Designing a minibinder for bacterial Ap4A hydrolase

The binder covers a patch of diadenosine tetraphosphate (Ap4A) hydrolase where a largely hydrophobic helical face runs beside an exposed β-strand edge. The 80-residue starting design lays its second helix on that face and pairs its second strand with the edge. Nothing here is measured at the bench: the structures are computed, and each outcome is a model's judgement of the interface.

Target sequence: MELHPQLLADCHHLGRFPNCHVLLHRNAVVPWLILVPETTVSDLLDLPAEQLNSVMAEAAVCAQLMKQTFGLAKINFAALGNVVPQLHLHVIGRHSGDNCWPKPVWGNLTATASYSTERVRELAEELSKLGGPSGFQVQRETN

Starting binder: GLSDSEIYSKFYEQLKKKNFDDLGLSSPDGEKLKEKIARLLLSVYLAFSKLFDDDDDDDEIDVSFFFDGDFIIFEVSISS

Predicted starting complex, target first:
Amino acid sequence: MELHPQLLADCHHLGRFPNCHVLLHRNAVVPWLILVPETTVSDLLDLPAEQLNSVMAEAAVCAQLMKQTFGLAKINFAALGNVVPQLHLHVIGRHSGDNCWPKPVWGNLTATASYSTERVRELAEELSKLGGPSGFQVQRETN
Amino acid sequence: GLSDSEIYSKFYEQLKKKNFDDLGLSSPDGEKLKEKIARLLLSVYLAFSKLFDDDDDDDEIDVSFFFDGDFIIFEVSISS
Repeated sequence: MELHPQLLADCHHLGRFPNCHVLLHRNAVVPWLILVPETTVSDLLDLPAEQLNSVMAEAAVCAQLMKQTFGLAKINFAALGNVVPQLHLHVIGRHSGDNCWPKPVWGNLTATASYSTERVRELAEELSKLGGPSGFQVQRETN
Repeated sequence: GLSDSEIYSKFYEQLKKKNFDDLGLSSPDGEKLKEKIARLLLSVYLAFSKLFDDDDDDDEIDVSFFFDGDFIIFEVSISS
């Protein structure tokens, strides 16, 4: 499975869990991860139950990153595939002072920020620590 | 606590109160959609509860959802 070019254009590729690639949205104004399951299924609701459960366990580790690294305990989780047909899941850390609270991030962010290369690498390493020995593998190539 | 079946049923009952006609689905497709969403909500709840409730913090997980146009957005709150 190849990652859709638009996802790679919009995101840094952090690495992968056994079931999902993990991308970090380039706009750093809100911590925004995107998981891309290894599947040809285009709708989250059509995933086989075993794969769905594994994917959700990996999403929960991404939420753990939001709590431990960003200090955020409110997570927006969504699956949107209308523009990019490849199935992808959003895991977004939220708080009452963020750029678009209480609105969802799509279409409502009014600022932009970027991650340094060093920060992207740090976040991937944090996921590797949270994912454990058979969990998250850090992406070697920078994009 | 509640069993997996009871949690599934709680989510399904919340979904029965929503109007799914806005998603362009027929009545039989609407029921199938509700079942799929309830399973997803259960999967989210169980995955997050396992990860956050098993640590020393004993965090509680709340999962809610809302519609934004054509999208279903799930909100997970982690509280100590």

The helical face stretches from target Leu44 and Leu45 past Met56 to Gln64 and Lys67, while the edge includes target Ile75 and Phe77. All replacements are in the binder. Each mutant is built on, and compared with, the best design so far, and is carried forward only where stated.

Mutant 1. What do Leu33→Ile, Leu40→Tyr and Ile78→Lys do to the starting design? Prediction: The mutant is less likely to bind, by the model. On the binder helix, Tyr40 keeps target Leu44, Leu52 and Met56 but loses Leu45, which position 33 also stops grazing. On the strand, Ile78 lay against target Lys67 and shared a backbone hydrogen bond with Ala73, whereas Lys78 only brushes Ala73. A positive charge near target Lys67 may be unwelcome.

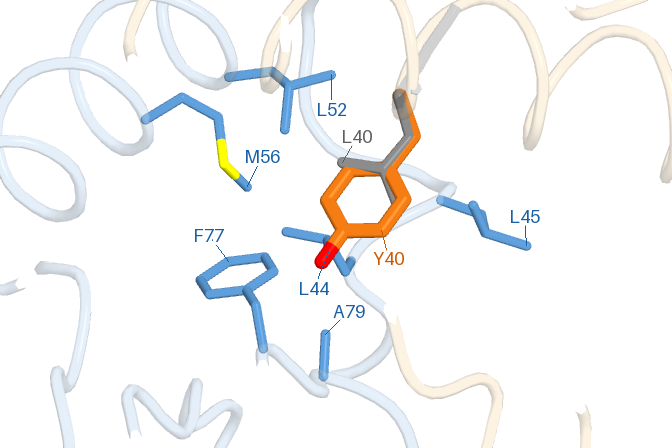
Leu40→Tyr near target Leu44, Leu45, Leu52 and Met56, with the old side chain gray, the new one orange and target residues blue. Here and below, any dashes link polar atoms that lie close in one sampled model; the text counts only contacts that most of the models share.

Mutant 2. How does the binder respond to Ala47→Ile, Phe74→Thr and Ser77→Tyr? Prediction: The model makes binding far less likely. Ile47 reaches beyond target Met56 to Asn53 and Ala57, but its helix neighbours lose contact with target Leu52, Ala59 and Phe77, as though the added bulk props the helix up. Thr74 stays paired with target Phe77, while Tyr77 leans on target Ala73 and Lys74 in place of serine's hydrogen bond to Lys74.

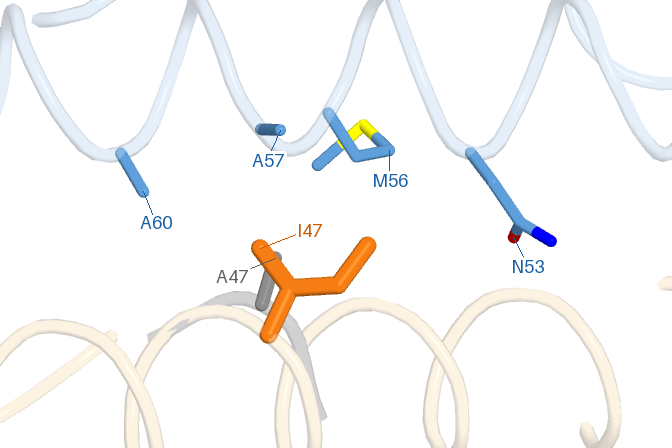
Ala47→Ile beside target Asn53, Met56 and Ala57.

Mutant 3. What follows from Val76→Ile and Ser77→Asp, adjacent on the binder strand? Prediction: This mutant is more likely to bind, by the model, and becomes the best design so far. Ile76 keeps the backbone hydrogen bond to target Ile75, while Asp77 gives up serine's bond to target Lys74. Nearby, binder Ile78 gains contact with target Ala63 and Ile75 and a hydrogen bond to Lys67. The strand end may sit more snugly, though neither replacement can be credited alone.

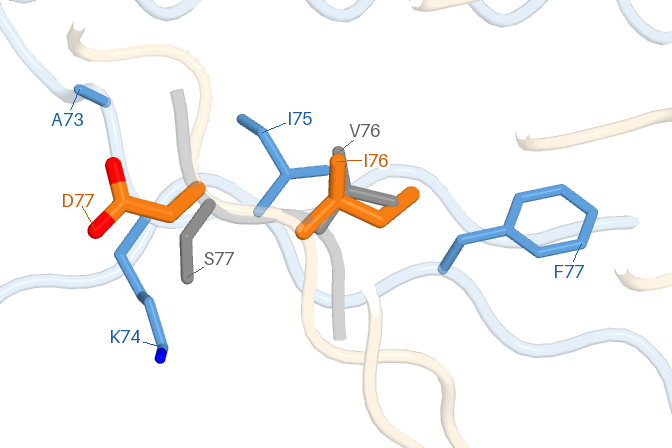
Val76→Ile and Ser77→Asp near target Ala73, Lys74, Ile75 and Phe77.

Mutant 4. With Ile76 and Asp77 now in the design, what comes of Ala47→Val, Phe52→Asn and Ile76→Val? Prediction: Modelled binding becomes less likely. Phe52 covered target Ala63 and Gln64, but the small, polar Asn52 merely skims Lys67. Val47 still meets target Met56 and Val76 keeps its backbone pairing, yet binder Ser43 lets go of target Leu52 and Asn53. Losing the ring and crowding the helix could both contribute.

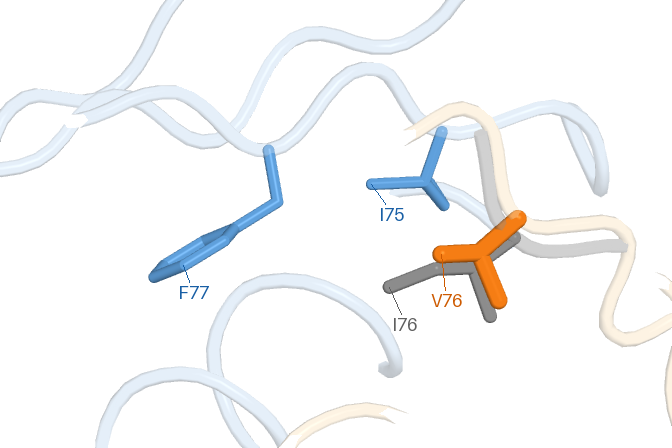
Ile76→Val beside target Ile75 and Phe77.

Mutant 5. How do Ile37→Met, Phe74→Leu and Ile78→Phe fare together? Prediction: By the model, they leave the binder less likely to bind. Met37, on the helix, rests more fully on target Leu45, and Leu74 preserves the contacts with target Phe77. Phe78 retains target Ala73 and Ile75 but loses Ala63 and Lys67, suggesting that a flat ring fits this site between helix and strand less well than isoleucine.

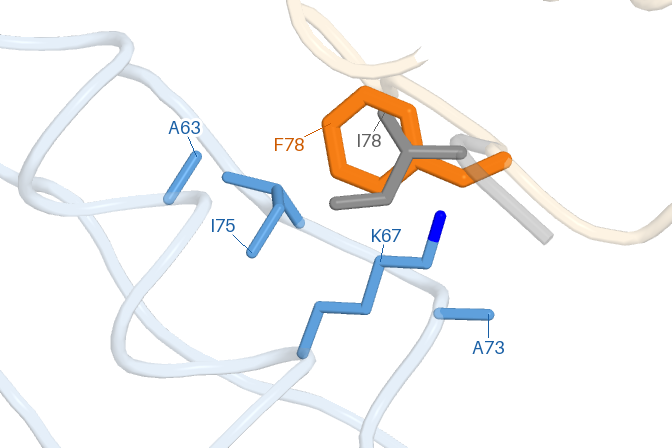
Ile78→Phe among target Ala63, Lys67, Ala73 and Ile75.

Mutant 6. What happens with Ile78→Val and Ser79→Tyr at the end of the binder strand? Prediction: The computed chance of binding falls. Valine, a carbon shorter, keeps the backbone bond to target Ala73 but no longer reaches Ala63 or Ile75, probably leaving the site underfilled. Ser79 grazed target Lys67 and Ala73, while Tyr79 finds no lasting partner.

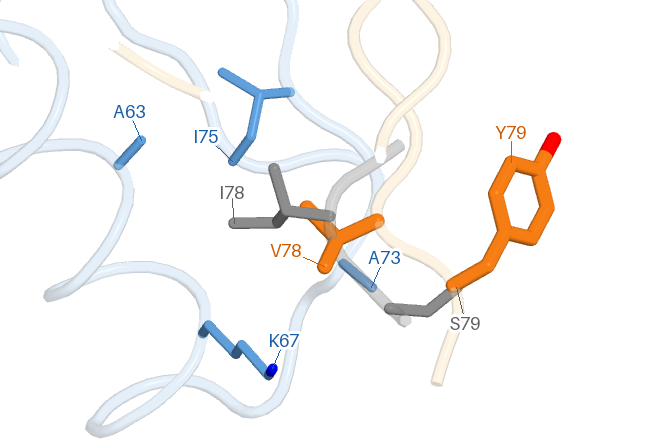
Ile78→Val and Ser79→Tyr near target Ala63, Lys67, Ala73 and Ile75.

Mutant 7. Where do Asp70→Glu, Phe71→Ile and Ile78→Ser leave the design? Prediction: It is less likely to bind, according to the model. In the loop before the strand, Asp70 touched target Gly81 and hydrogen-bonded to Asn82, and the longer Glu70 does neither. Ile71 holds target Leu80 but drops Gly81 and Trp106. Ser78 keeps only its backbone bond to target Ala73, so both ends of the strand appear to loosen.

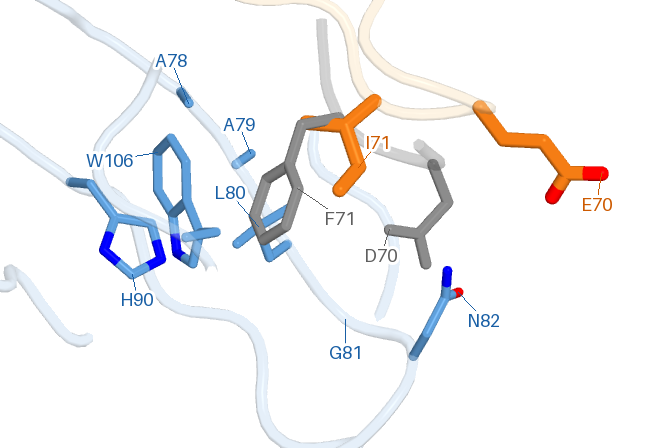
Phe71→Ile and Asp70→Glu near target Leu80, Gly81, Asn82 and Trp106.

Mutant 8. What is the effect of Val44→Tyr on the helix and Ile76→Leu on the strand? Prediction: Binding is far less likely in the model. Tyr44 touches target Met56 and Phe77 as valine did, Leu76 remains paired with target Ile75, and binder Ile76's neighbour Glu75 regains a hydrogen bond to target Asn76, while binder Phe71 leaves target Leu80. These contacts hardly explain so large a drop. Tyrosine may be too bulky here, and leucine generally favors strands less than isoleucine does.

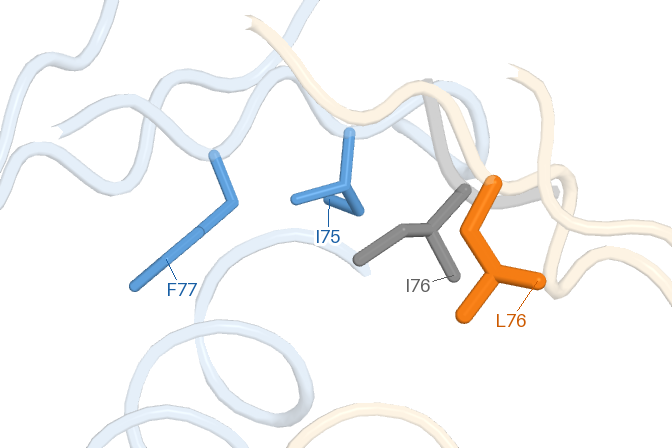
Ile76→Leu next to target Ile75 and Phe77.

Mutant 9. How does the model treat Leu40→Tyr together with Phe74→Tyr? Prediction: It finds the mutant far less likely to bind. Tyr40 keeps target Leu44, Leu45 and Met56 and adds Phe77, against which Tyr74 still lies. Only the contact between binder Asp68 and target Pro104 disappears, so the contacts say little. Bringing polar hydroxyls into a hydrophobic patch is a possible cost.

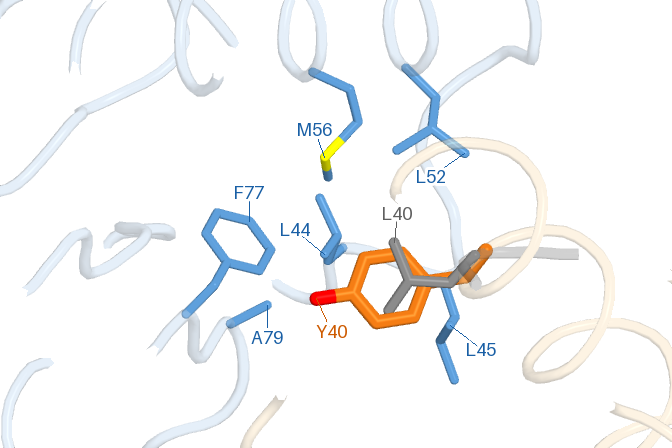
Leu40→Tyr among target Leu44, Leu45, Met56 and Phe77.

Mutant 10. What do Phe48→Leu, Asp68→Lys and Phe71→Val bring? Prediction: They make binding less likely, by the model. On the helix, Phe48 spanned target Ala59, Ala60 and Ala63, while Leu48 reaches only Ala60. Lys68, on the first strand, adds target Trp106 to its contact with Pro104, as Val71 loses that tryptophan. Alanines leave a shallow surface that a broad ring probably covers better.

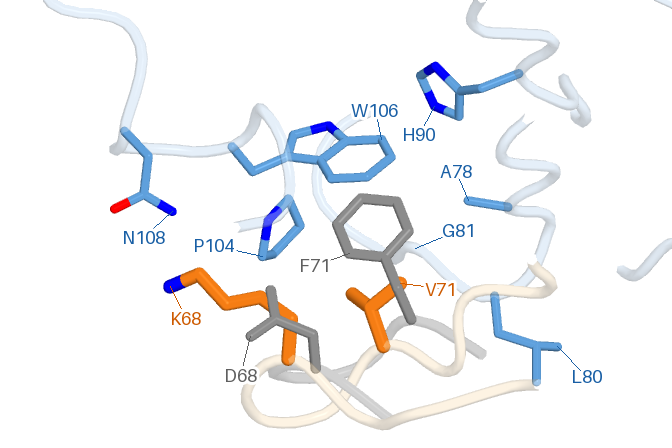
Phe71→Val and Asp68→Lys near target Leu80, Gly81, Pro104 and Trp106.

Mutant 11. What results from Ile72→Lys and Ile78→Met, both on the pairing strand? Prediction: The model rates this binder far less likely to bind. Lys72 keeps the backbone bond to target Ala79 but loses isoleucine's hydrophobic contact with Leu80. Met78 holds target Ala63, Ala73 and Ile75 but releases Lys67, and binder Phe52 comes away from target Ala63 and Gln64. Flexible side chains may brace the strand less well than branched ones.

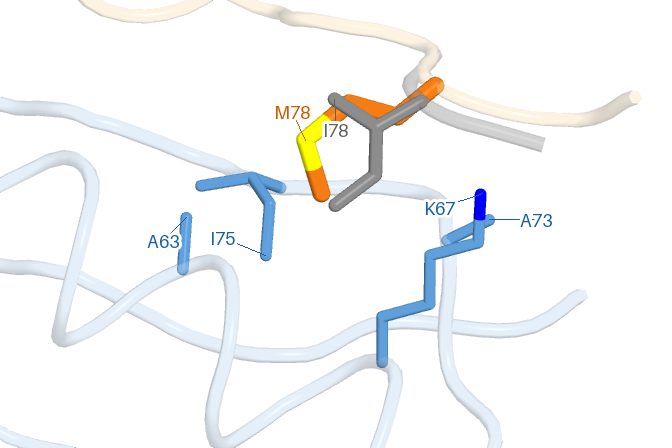
Ile78→Met among target Ala63, Lys67, Ala73 and Ile75.

Mutant 12. What about Leu51→Glu, Phe71→Ile and Phe74→Leu? Prediction: The mutant is more likely to bind, by the model, and takes over as the best design so far. On the helix, Glu51 still lies against target Ala60 and Val61, and now hydrogen-bonds to Gln64. Binder Asp57 and Asp59 form salt bridges with target Lys67. Ile71 keeps only target Leu80, and Leu74 stays on target Phe77. Both appeared in mutants that lost ground, which points to Glu51 without isolating it.

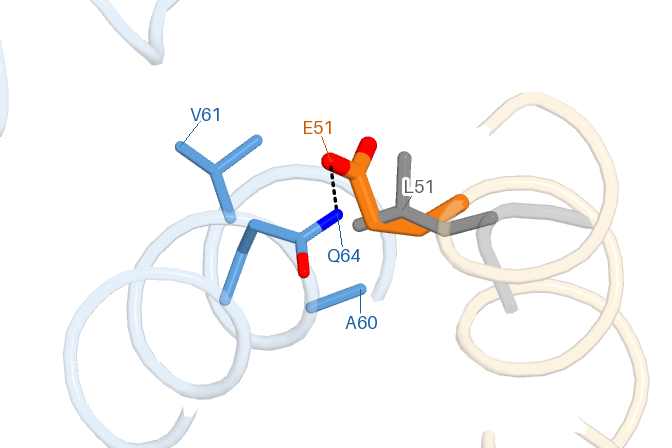
Leu51→Glu beside target Ala60, Val61 and Gln64.

Mutant 13. With Glu51, Ile71 and Leu74 carried forward, what do Ile71→Ala and Leu74→Tyr do? Prediction: Binding becomes less likely by the model's estimate. Ala71 still touches target Leu80, and Tyr74 keeps the contacts with target Phe77. On the helix, binder Ser43 loses target Leu52 and Asn53. The cause is unclear, although alanine offers less hydrophobic surface and tyrosine at 74 again accompanies a decline.

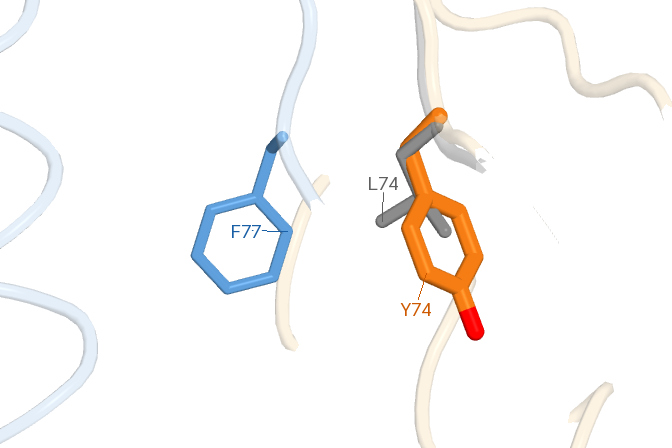
Leu74→Tyr against target Phe77.

Mutant 14. How do the strand replacements Ile73→Thr and Ile78→Trp play out? Prediction: By the model, the result is less likely to bind. Trp78 spreads well beyond target Lys67 and Ala73, reaching Ala63, Met66 and Ile75 and hydrogen-bonding to the Leu72 backbone. However, Thr73 trades target Pro104 and Trp106 for Ala78, and binder Glu51 loses its bond to target Gln64. Those losses may outweigh the tryptophan's wider reach.

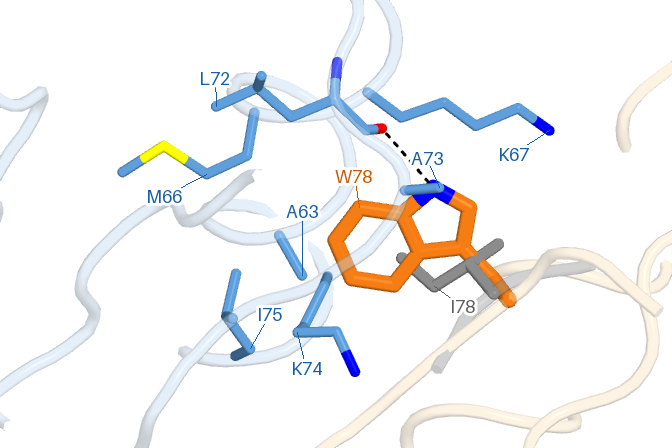
Ile78→Trp among target Ala63, Met66, Lys67, Leu72, Ala73 and Ile75.

Mutant 15. What changes with Leu33→Arg, Phe48→Tyr and Glu75→Asp? Prediction: The modelled likelihood of binding goes down. Arg33 settles against target Leu45, which leucine only grazed, and Asp75, on the strand, gains a salt bridge with target Lys74. Tyr48 keeps target Ala60 and Ala63 but loses Ala59. Its hydroxyl may suit this nonpolar patch poorly, though the contacts do not settle the matter.

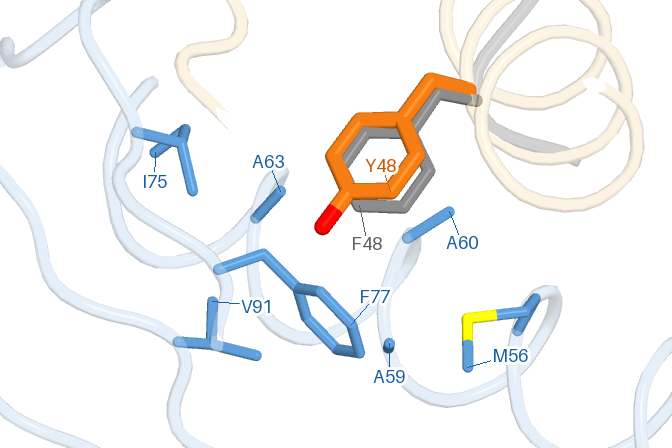
Phe48→Tyr near target Ala59, Ala60 and Ala63.

Mutant 16. How does the design take Ser43→Gly, Phe52→Asn and Asp77→His? Prediction: It is far less likely to bind, by the model. Gly43 gives up target Leu52 and the hydrogen bond to Asn53, and glycine tends to destabilize helices. Asn52 only skims the stretch from target Ala63 to Lys67 that phenylalanine covered. His77 loses the salt bridge that Asp77 makes with target Lys74 in the best design so far, so the damage is probably shared.

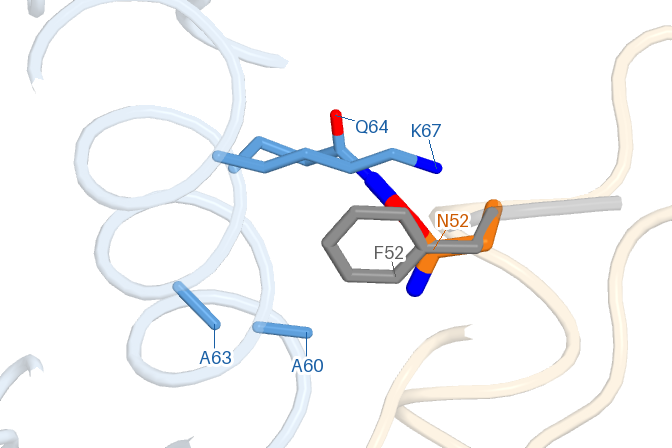
Phe52→Asn near target Ala63, Gln64 and Lys67.

Mutant 17. What is the outcome of Ala47→Phe, Phe52→Glu and Ile76→Leu? Prediction: In the model, binding turns far less likely. Glu52 makes no stable contact where the ring met target Ala63, Gln64 and Lys67. Phe47 extends from target Met56 to Asn53 and Ala57, while binder Ser43 loses target Leu52 and Asn53, again suggesting a crowded helix. Leu76 keeps isoleucine's contacts with target Ile75.

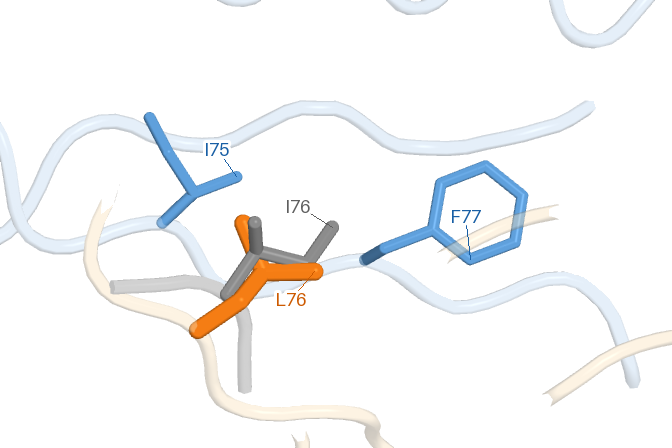
Ile76→Leu beside target Ile75 and Phe77.

The best design overall is mutant 12, carrying Leu51→Glu, Phe71→Ile, Phe74→Leu, Val76→Ile and Ser77→Asp. By the model, it is far more likely to bind than the starting design, and its interface is predicted with confidence.

Final binder: GLSDSEIYSKFYEQLKKKNFDDLGLSSPDGEKLKEKIARLLLSVYLAFSKEFDDDDDDDEIDVSFFFDGDIIILEIDISS

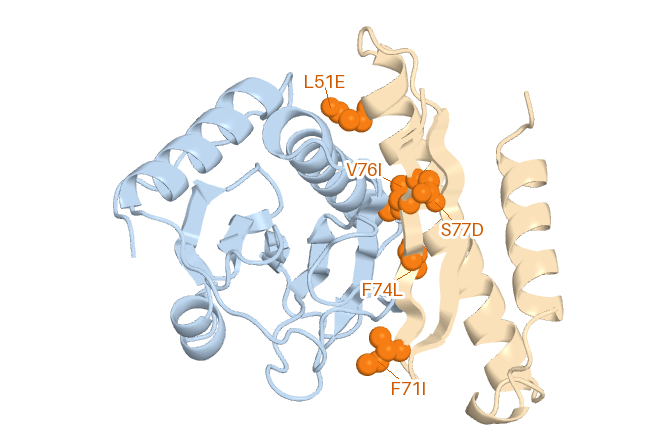
The whole final complex, with the target pale blue, the binder pale orange and side chains that differ from the start as orange spheres.

Because replacements always came in groups, preferences at single positions remain inferences. Along the binder helix, the predictions favor Leu40 against target Leu44 and Leu45, compact Val44 and Ala47 over target Met56, and Ser43 bonded to target Asn53. They favor phenylalanine at 48 and 52 to cover the target's alanine-rich patch, with Glu51 reaching target Gln64.

Along the strand, they favor backbone pairing with target Ala73, Ile75 and Phe77, supported by isoleucine at binder positions 71, 72, 73, 76 and 78 and leucine at 74. Acidic side chains suit the rim, where binder Asp55, Asp57 and Asp59 meet target Lys67 and binder Asp77 meets target Lys74.

The predictions argue against tyrosine at binder positions 40, 44, 48 and 74, anything larger than alanine at 47, a polar residue at 52, leucine at 76, and each alternative tried for Ile78.